Client: The target is an Hpt domain-containing protein from an unclassified Hwangdonia: MNNVKSPYLDLQPLKEDTKNNKDIYVKLIELFLMSIDEYIEVMDKELNTLNWPKLFSVTHKMISSIRMFGASGLEPIMLELECDFRDQNNLERIHKHVNSTLNIFNQVKKELQTELKLIENDET

The starting design is a 75-residue minibinder: SEIEEIEKIYAFGMKYDPDVALYFLIKLVRVEAKKKGISDEEFEELVDELKEAFIGNPDNVKEIIKLVEEFLKKN

The two are predicted to dock like this:
């Protein structure tokens, strides 16, 4: 069932909003994939050195993106991370939440890549 | 064209969240700037201009896209 909603990704609203422009839909998915890669890279490089401005900035930008792509299950965790990075506290919770978001975003990447492959097959 | 695609993406992002519209705009322009061999320093100057225009009036799609168009044409 192509319309089955996953626990972390609901593309149906975006699909409806872009239905007359598949090129825009594909480009938005590609941009979201780039944003996920940036988030993962920043967490990998900057968490151990506690670069609070970079950690906060990438988290803040990602919250807007997850809303657009229907990844609302991530929003509570990301909002807590944003607050903890801003307030520079709760290090144990920060590490737990970062690890959880990395696992979830890797799963979301696989789902987005599958969606792109389905679009490619339909265009042949 | 790449300018038309960039404009469509920004206008579409503005329907959801102005911050995501700007964020995606900057990513798209960075890809194009790298293709043209434009320096990181020149790109960051554009980003500063885009942020100023965005703060002034994010809904002025034509002005924001004009900045991008002029930047990409100057190689």
């Amino acid at each position: 069932m192509n319309n089955v909603k996953s626990p972390y990704l609901d593309l149906q609203p975006l699909k409806e909003d872009t239905k007359n422009n598949k090129d825009i839909y594909v480009k938005l998915i590609e941009l979201f994939l780039m944003s996920i890669d940036e988030y993962i890279e920043v967490m990998d490089k900057e968490l151990n050195t506690l670069n609070w401005p970079k950690l906060f900035s990438v988290t803040h930008k990602m919250i807007s993106s997850i809303r657009m792509f229907g990844a609302s299950g991530l929003e509570p965790i990301m909002l807590e991370l944003e607050c903890d990075f801003r307030d520079q506290n709760n290090l144990e919770r920060i590490h737990k939440h970062v690890n959880s978001t990395l696992n979830i975003f890797n799963q979301v990447k696989k789902e987005l890549q599958t969606e792109l492959k389905l679009i490619e097959n339909d265009e042949t | 064209s790449e300018i038309e695609e960039i404009e469509k993406i920004y206008a579409f992002g503005m329907k959801y969240d102005p911050d995501v519209a700007l964020y995606f705009l900057i990513k798209l322009v960075r890809v194009e700037a790298k293709k043209k061999g434009i320096s990181d320093e020149e790109f960051e100057e554009l980003v500063d201009e885009l942020k100023e225009a965005f703060i002034g009036n994010p809904d002025n799609v034509k002005e924001i896209i004009k900045l991008v168009e002029e930047f990409l044409k100057k190689n």

Where do they meet?

Consultant: On a helical surface of the target, where Leu14, Ile24, Leu28, Leu31, Met68 and Phe69 offer hydrophobic packing alongside polar Asp17, Glu38, Lys61 and Ser64. The binder uses its first two helices and the loop between them. Every structure here is modelled, and every effect on binding comes from a computed assessment of the interface, with nothing measured.

Client: What does Y16F+Y23L do, with one substitution in each of those helices?

Consultant: Predicted binding is essentially unchanged, so the starting design remains the parent sequence, the best so far. Binder position 16 loses its hydrogen bond to target Asp17, and position 23 loses its bond to target Glu38. Both new residues still pack against the target, which may compensate.

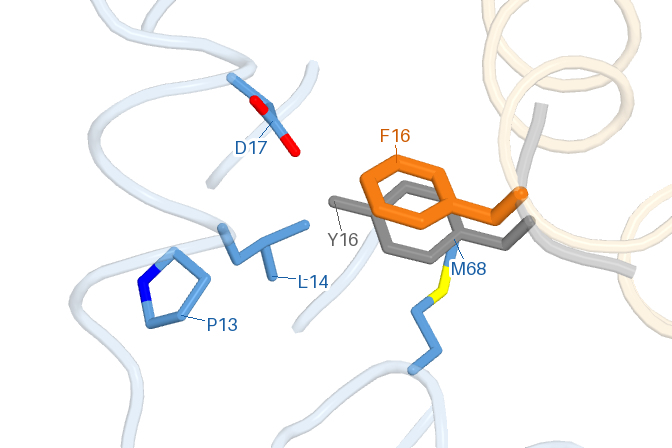
Y16F near target Leu14, Asp17 and Met68, with the old side chain gray, the new one orange and target residues blue. Dashes in these pictures mark polar contacts in a single prediction; only those that persist from model to model count as bonds in the text.

Client: And D17L, in the connecting loop?

Consultant: That candidate is predicted to bind far worse. Binder Asp17 hydrogen-bonds to target Ser64, whereas leucine rests against target Met68 instead. Binder Ile9 also loses contact with target Leu28. The loop's polar link may help seat the binder.

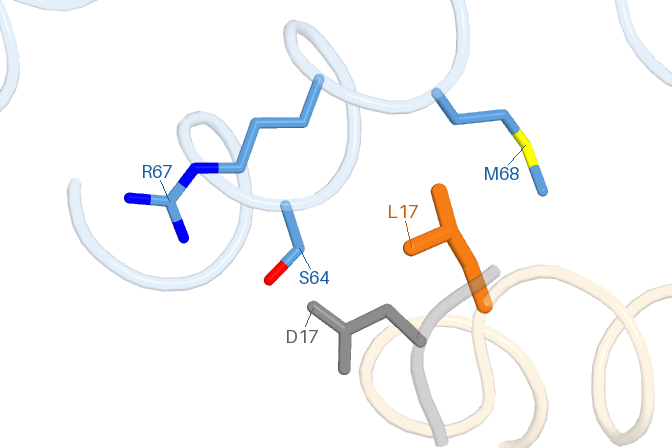
D17L beside target Ser64, Arg67 and Met68.

Client: What about F24S in helix 2?

Consultant: The predicted effect is negative. The phenylalanine packs against target Leu28, Leu31 and Phe69, a hydrophobic patch that small, polar serine hardly reaches. Binder Tyr23 also loses its contacts with target Ser35 and Glu38, suggesting that the ring supports its neighbour's placement.

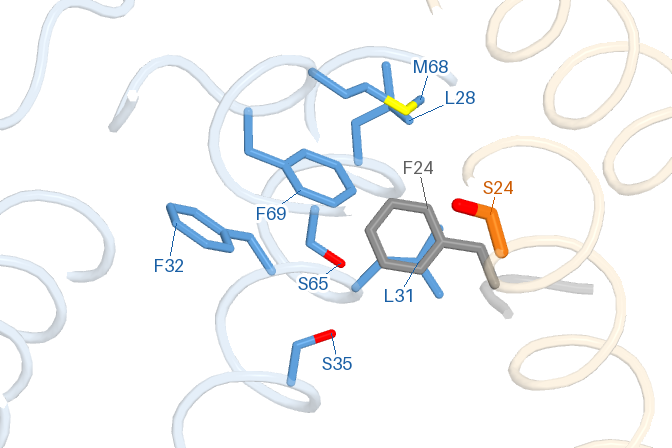
F24S among target Leu28, Leu31, Met68 and Phe69.

Client: How does Y16W+D17N fare, where helix 1 meets the loop?

Consultant: It is predicted to weaken binding. Asparagine keeps the hydrogen bond to target Ser64 but removes a charge. Tryptophan packs against target Pro13, Asp17 and Met68, giving up tyrosine's contact with target Leu14 and hydrogen bond to target Asp17. Either substitution could be responsible.

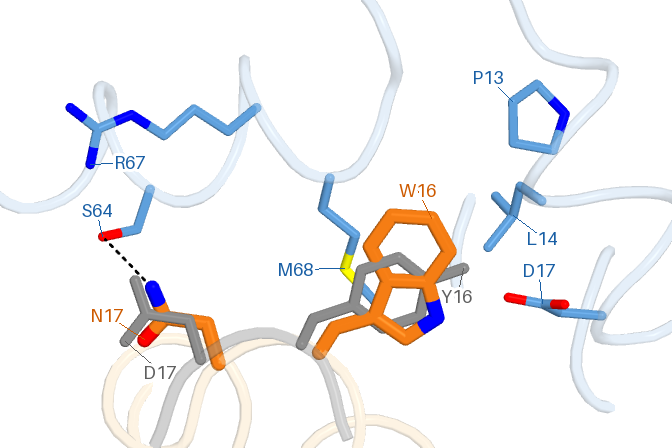
Y16W+D17N with target Pro13, Leu14, Asp17, Ser64 and Met68.

Client: What happens with Y23M+K27R, both in helix 2?

Consultant: The modelled interface deteriorates. Methionine still touches target Lys61 but lacks tyrosine's contacts with target Ser35 and Glu38. Arginine keeps the salt bridge to Glu38 and adds hydrogen bonds to target Ser35 and the Leu31 backbone, yet its positive charge lies near Lys61. That repulsion or the missing tyrosine may outweigh the new bonds.

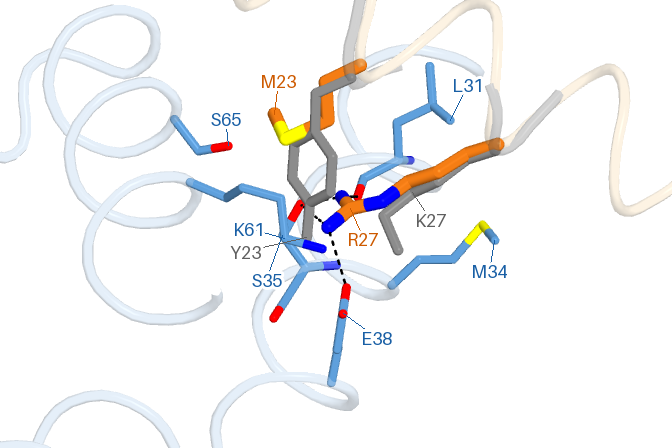
Y23M+K27R facing target Leu31, Ser35, Glu38 and Lys61.

Client: And F12L+Y23K, spanning both helices?

Consultant: A predicted loss. Binder Phe12 spreads across target Leu14, Asp17, Thr18, Leu28 and Met68, while the smaller leucine only grazes them. Lysine at 23 keeps just the packing against target Lys61. Thinner coverage is a plausible cause, though the two effects cannot be separated.

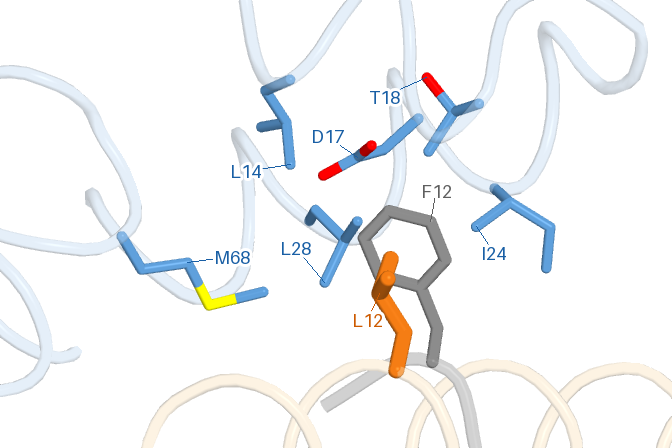
F12L against target Leu14, Asp17, Thr18, Leu28 and Met68.

Client: What does L28K do in helix 2?

Consultant: It brings a large predicted loss. Binder Leu28 lies against target Lys27 and Leu31, whereas lysine only brushes Leu31. Binder Ile9 also loses its packing against target Ile24, Lys27 and Leu28. A positive charge probably sits poorly beside this hydrophobic patch and a target lysine.

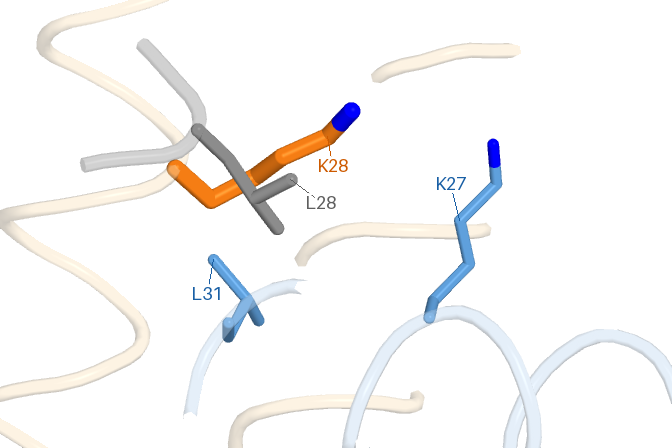
L28K next to target Lys27 and Leu31.

Client: How about I9M+G13P in helix 1?

Consultant: The predicted effect is neutral, and the parent sequence stays. Methionine keeps isoleucine's contacts with target Ile24, Lys27 and Leu28, and proline packs against target Met68, which glycine scarcely reaches. However, binder Leu28 loses its packing, and proline tends to strain helices, so benefits and costs may cancel.

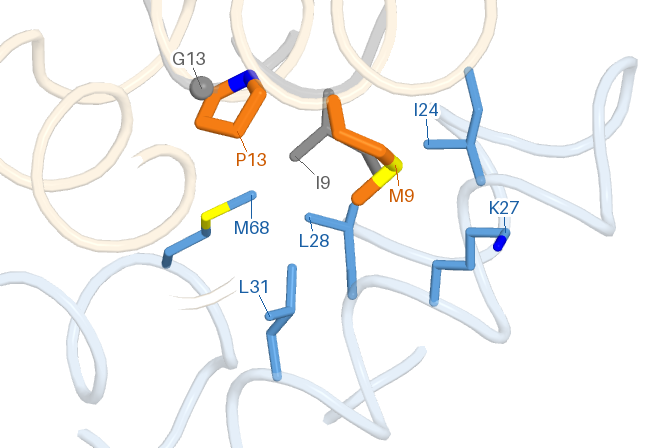
I9M+G13P with target Ile24, Lys27, Leu28 and Met68.

Client: And V20I in helix 2?

Consultant: It is predicted to bind about as well as the parent sequence and is not kept. Valine touches target Ser64 and Met68, and the slightly larger isoleucine adds Ser65. Meanwhile binder Lys27 loses contact with target Ser35, so packing may simply be redistributed.

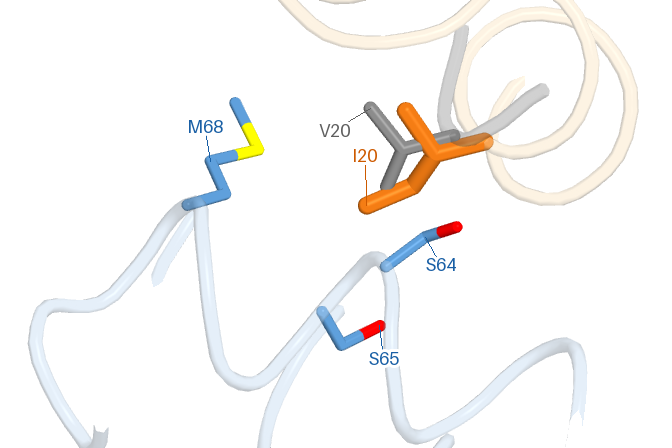
V20I beside target Ser64, Ser65 and Met68.

Client: What about V20F+Y23P in the same helix?

Consultant: This candidate is predicted to bind far worse. Phenylalanine touches target Ser64 and Met68 as valine does, but proline keeps none of tyrosine's contacts with target Ser35, Glu38 and Lys61. Proline also lacks the backbone hydrogen that helices use for bonding. Distortion is plausible, although the bulky ring may contribute.

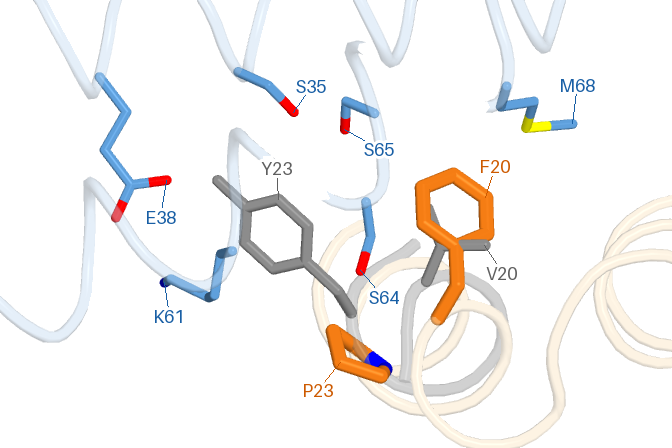
V20F+Y23P near target Glu38, Lys61, Ser64 and Met68.

Client: What does E5F+L28M do, in helices 1 and 2?

Consultant: It is predicted to bind better and becomes the parent sequence. Binder Glu5 touches only target Lys27, while phenylalanine covers target Asp23, Ile24 and Lys27. Methionine retains leucine's contacts with target Lys27 and Leu31, and binder Lys8 eases away from target Ile24. The ring's broader coverage may explain the gain, but neither substitution appears alone.

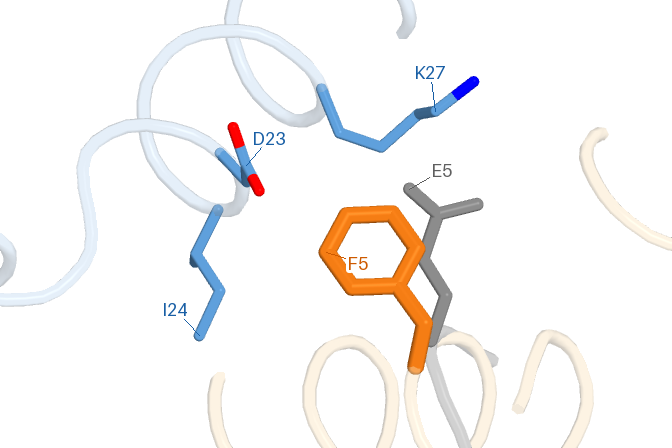
E5F against target Asp23, Ile24 and Lys27.

Client: From that parent sequence, how does I9D+K27N fare across the two helices?

Consultant: The predicted effect is strongly negative. In the parent sequence, Ile9 packs against target Ile24, Lys27 and Leu28, and binder Lys27 forms a salt bridge with target Glu38. The candidate cannot be placed reliably, so its contacts are unknown. Burying a charge and removing that bridge could both be costly.

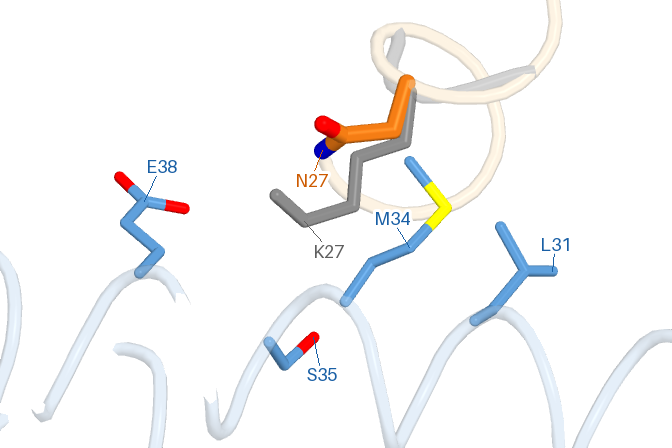
K27N, overlaid on the parent sequence's pose, near target Leu31, Met34, Ser35 and Glu38.

Client: And I9K+K27H at the same positions?

Consultant: Again a large predicted loss, with no dependable binding arrangement to inspect. Lysine puts a charge where isoleucine meets hydrophobic target residues, and the shorter, mostly neutral histidine is probably a poor partner for target Glu38. Which matters more is unresolved.

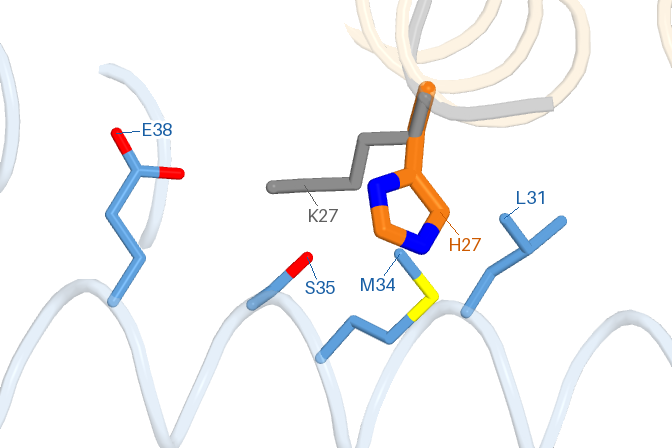
K27H, overlaid on the parent sequence's pose, beside target Leu31, Met34, Ser35 and Glu38.

Client: What happens with K8I+I9L in helix 1?

Consultant: It is predicted to weaken binding. Isoleucine at 8 packs against target Ile24, which lysine only skims, and leucine at 9 adds target Leu31 to that position's existing partners. These extra contacts do not explain the result.

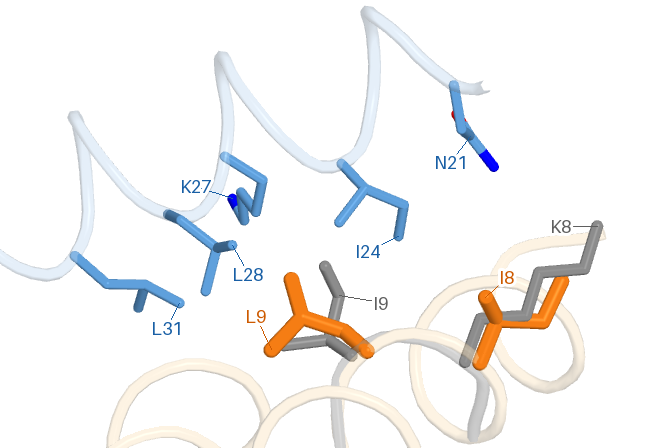
K8I+I9L with target Ile24, Lys27, Leu28 and Leu31.

Client: How about I9Y+K27Y?

Consultant: The modelled interface deteriorates sharply. Tyrosine at 9 touches target Leu28 and Leu31 but leaves Ile24 and Lys27. Tyrosine at 27 replaces the salt bridge to target Glu38 with a hydrogen bond. Binder Lys8 gains a salt bridge to target Asp23, but binder Asp17 loses its bond to target Ser64, suggesting that the rings shift the binder's seating.

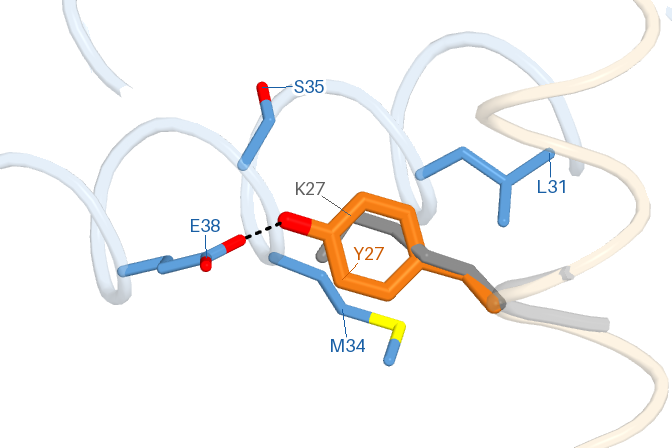
K27Y facing target Leu31, Met34, Ser35 and Glu38.

Client: And V20L+Y23D in helix 2?

Consultant: A predicted gain, making this the new parent sequence. Valine at this stage touches only target Ser64, while leucine also reaches Ser65 and Met68. Aspartate trades tyrosine's hydrogen bond to target Glu38 for a salt bridge with target Lys61. Fuller packing, the bridge or both apparently outweigh two pairs of like charges: binder Asp23 near target Glu38, and binder Lys27 near target Lys61.

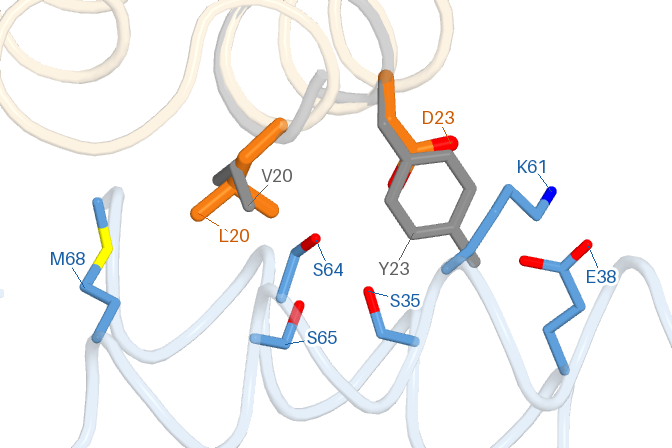
V20L+Y23D among target Glu38, Lys61, Ser64, Ser65 and Met68.

Client: What does N57D do, in a later loop?

Consultant: Predicted binding is about the same, so it is not carried forward. Neither residue makes a lasting contact with the target, which probably leaves the added charge little to act on.

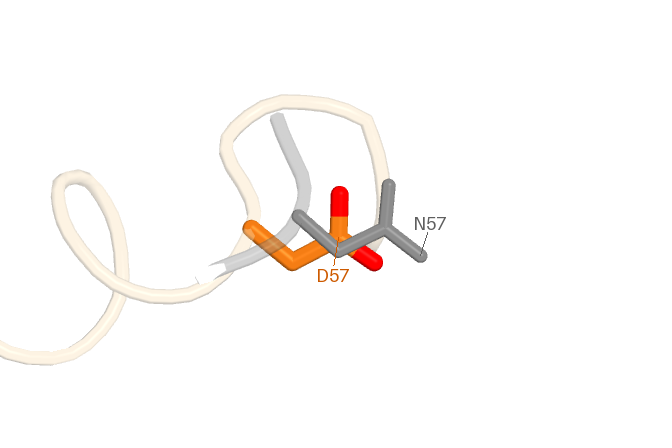
N57D, with no target residue close enough to be drawn.

Client: What about F24V+M28H in helix 2?

Consultant: It is predicted to bind much worse. Binder Phe24 here packs against target Leu28, Leu31 and Met68, whereas valine just grazes Leu31. Histidine keeps methionine's contacts with target Lys27 and Leu31 but is more polar. Both could hurt, in line with the separate predicted losses for F24S and L28K.

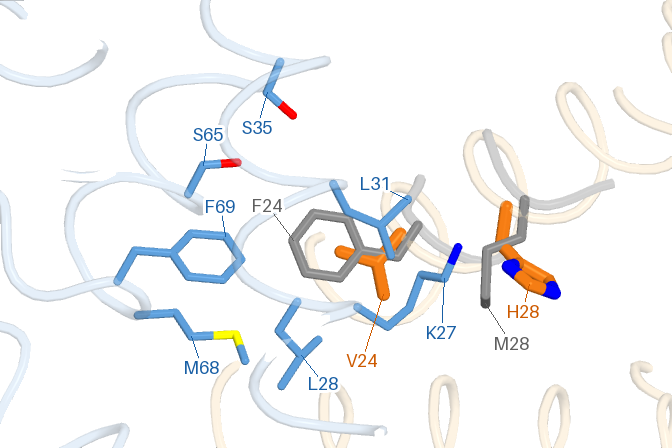
F24V+M28H near target Lys27, Leu28, Leu31, Met68 and Phe69.

Client: And G13V in helix 1?

Consultant: It is predicted to strengthen binding and is kept. Valine packs against target Met68, which glycine hardly contacts, although binder Phe24 loses its own contact there. Valine probably fills a gap. Proline also reaches Met68 in I9M+G13P without a predicted gain, perhaps because of helix strain or the accompanying substitution.

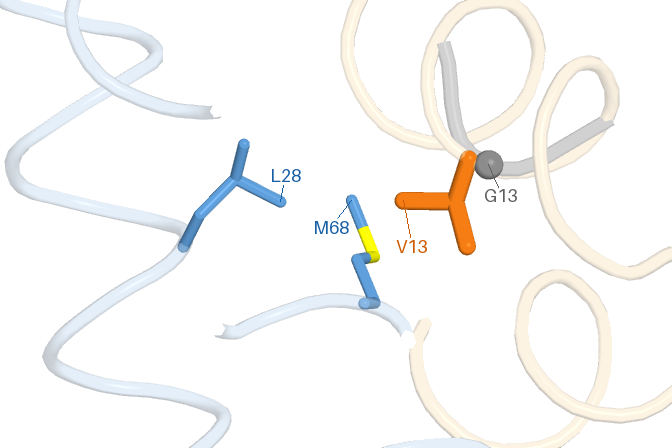
G13V beside target Leu28 and Met68.

Client: Which design is best overall?

Consultant: The one carrying E5F+G13V+V20L+Y23D+L28M. It is predicted to bind far better than the starting design, and its interface is modelled with confidence. Its sequence is: SEIEFIEKIYAFVMKYDPDLALDFLIKMVRVEAKKKGISDEEFEELVDELKEAFIGNPDNVKEIIKLVEEFLKKN

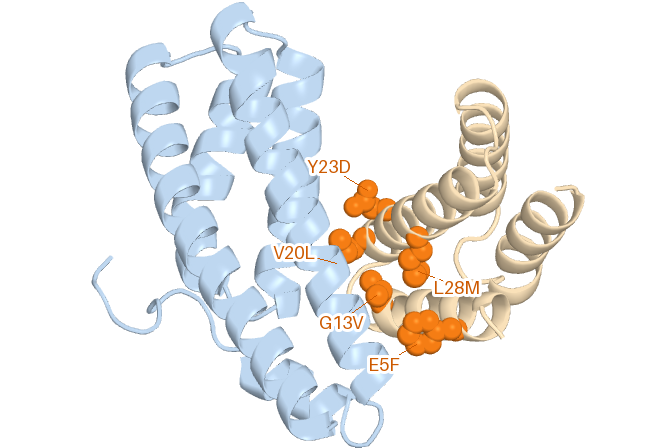
The final complex, with the target pale blue, the binder pale orange and the side chains of E5F+G13V+V20L+Y23D+L28M as orange spheres.

Client: So what does this target want from a binder?

Consultant: The predictions favor broad hydrophobic coverage from both helices. Binder Phe12 and Phe24 supply large rings, the first against target Leu14, Leu28 and Met68, the second against target Leu28, Leu31 and Phe69. Binder Phe5, Ile9 and Met28 cover the target helix from Asp23 to Leu31, while the aliphatic binder residues Val13 and Leu20 flank target Met68. Of the retained substitutions, only G13V has a predicted gain shown in isolation.

Around that packing, they favor matched polar partners: binder Asp17 with target Ser64, binder Asp23 with target Lys61, and binder Lys27 with target Glu38. The hydrogen bond from binder Tyr16 to target Asp17 looks more dispensable.

On the binder, the predictions argue against a small residue at 24, lysine at 28 and leucine at 17. Paired substitutions also caution against shrinking Phe12, placing a charge or a ring at 9, replacing Lys27, and putting proline at 23. Extra contacts alone do not ensure a predicted gain, so the favored side chains are those that fit the site while preserving its main packing and polar anchors.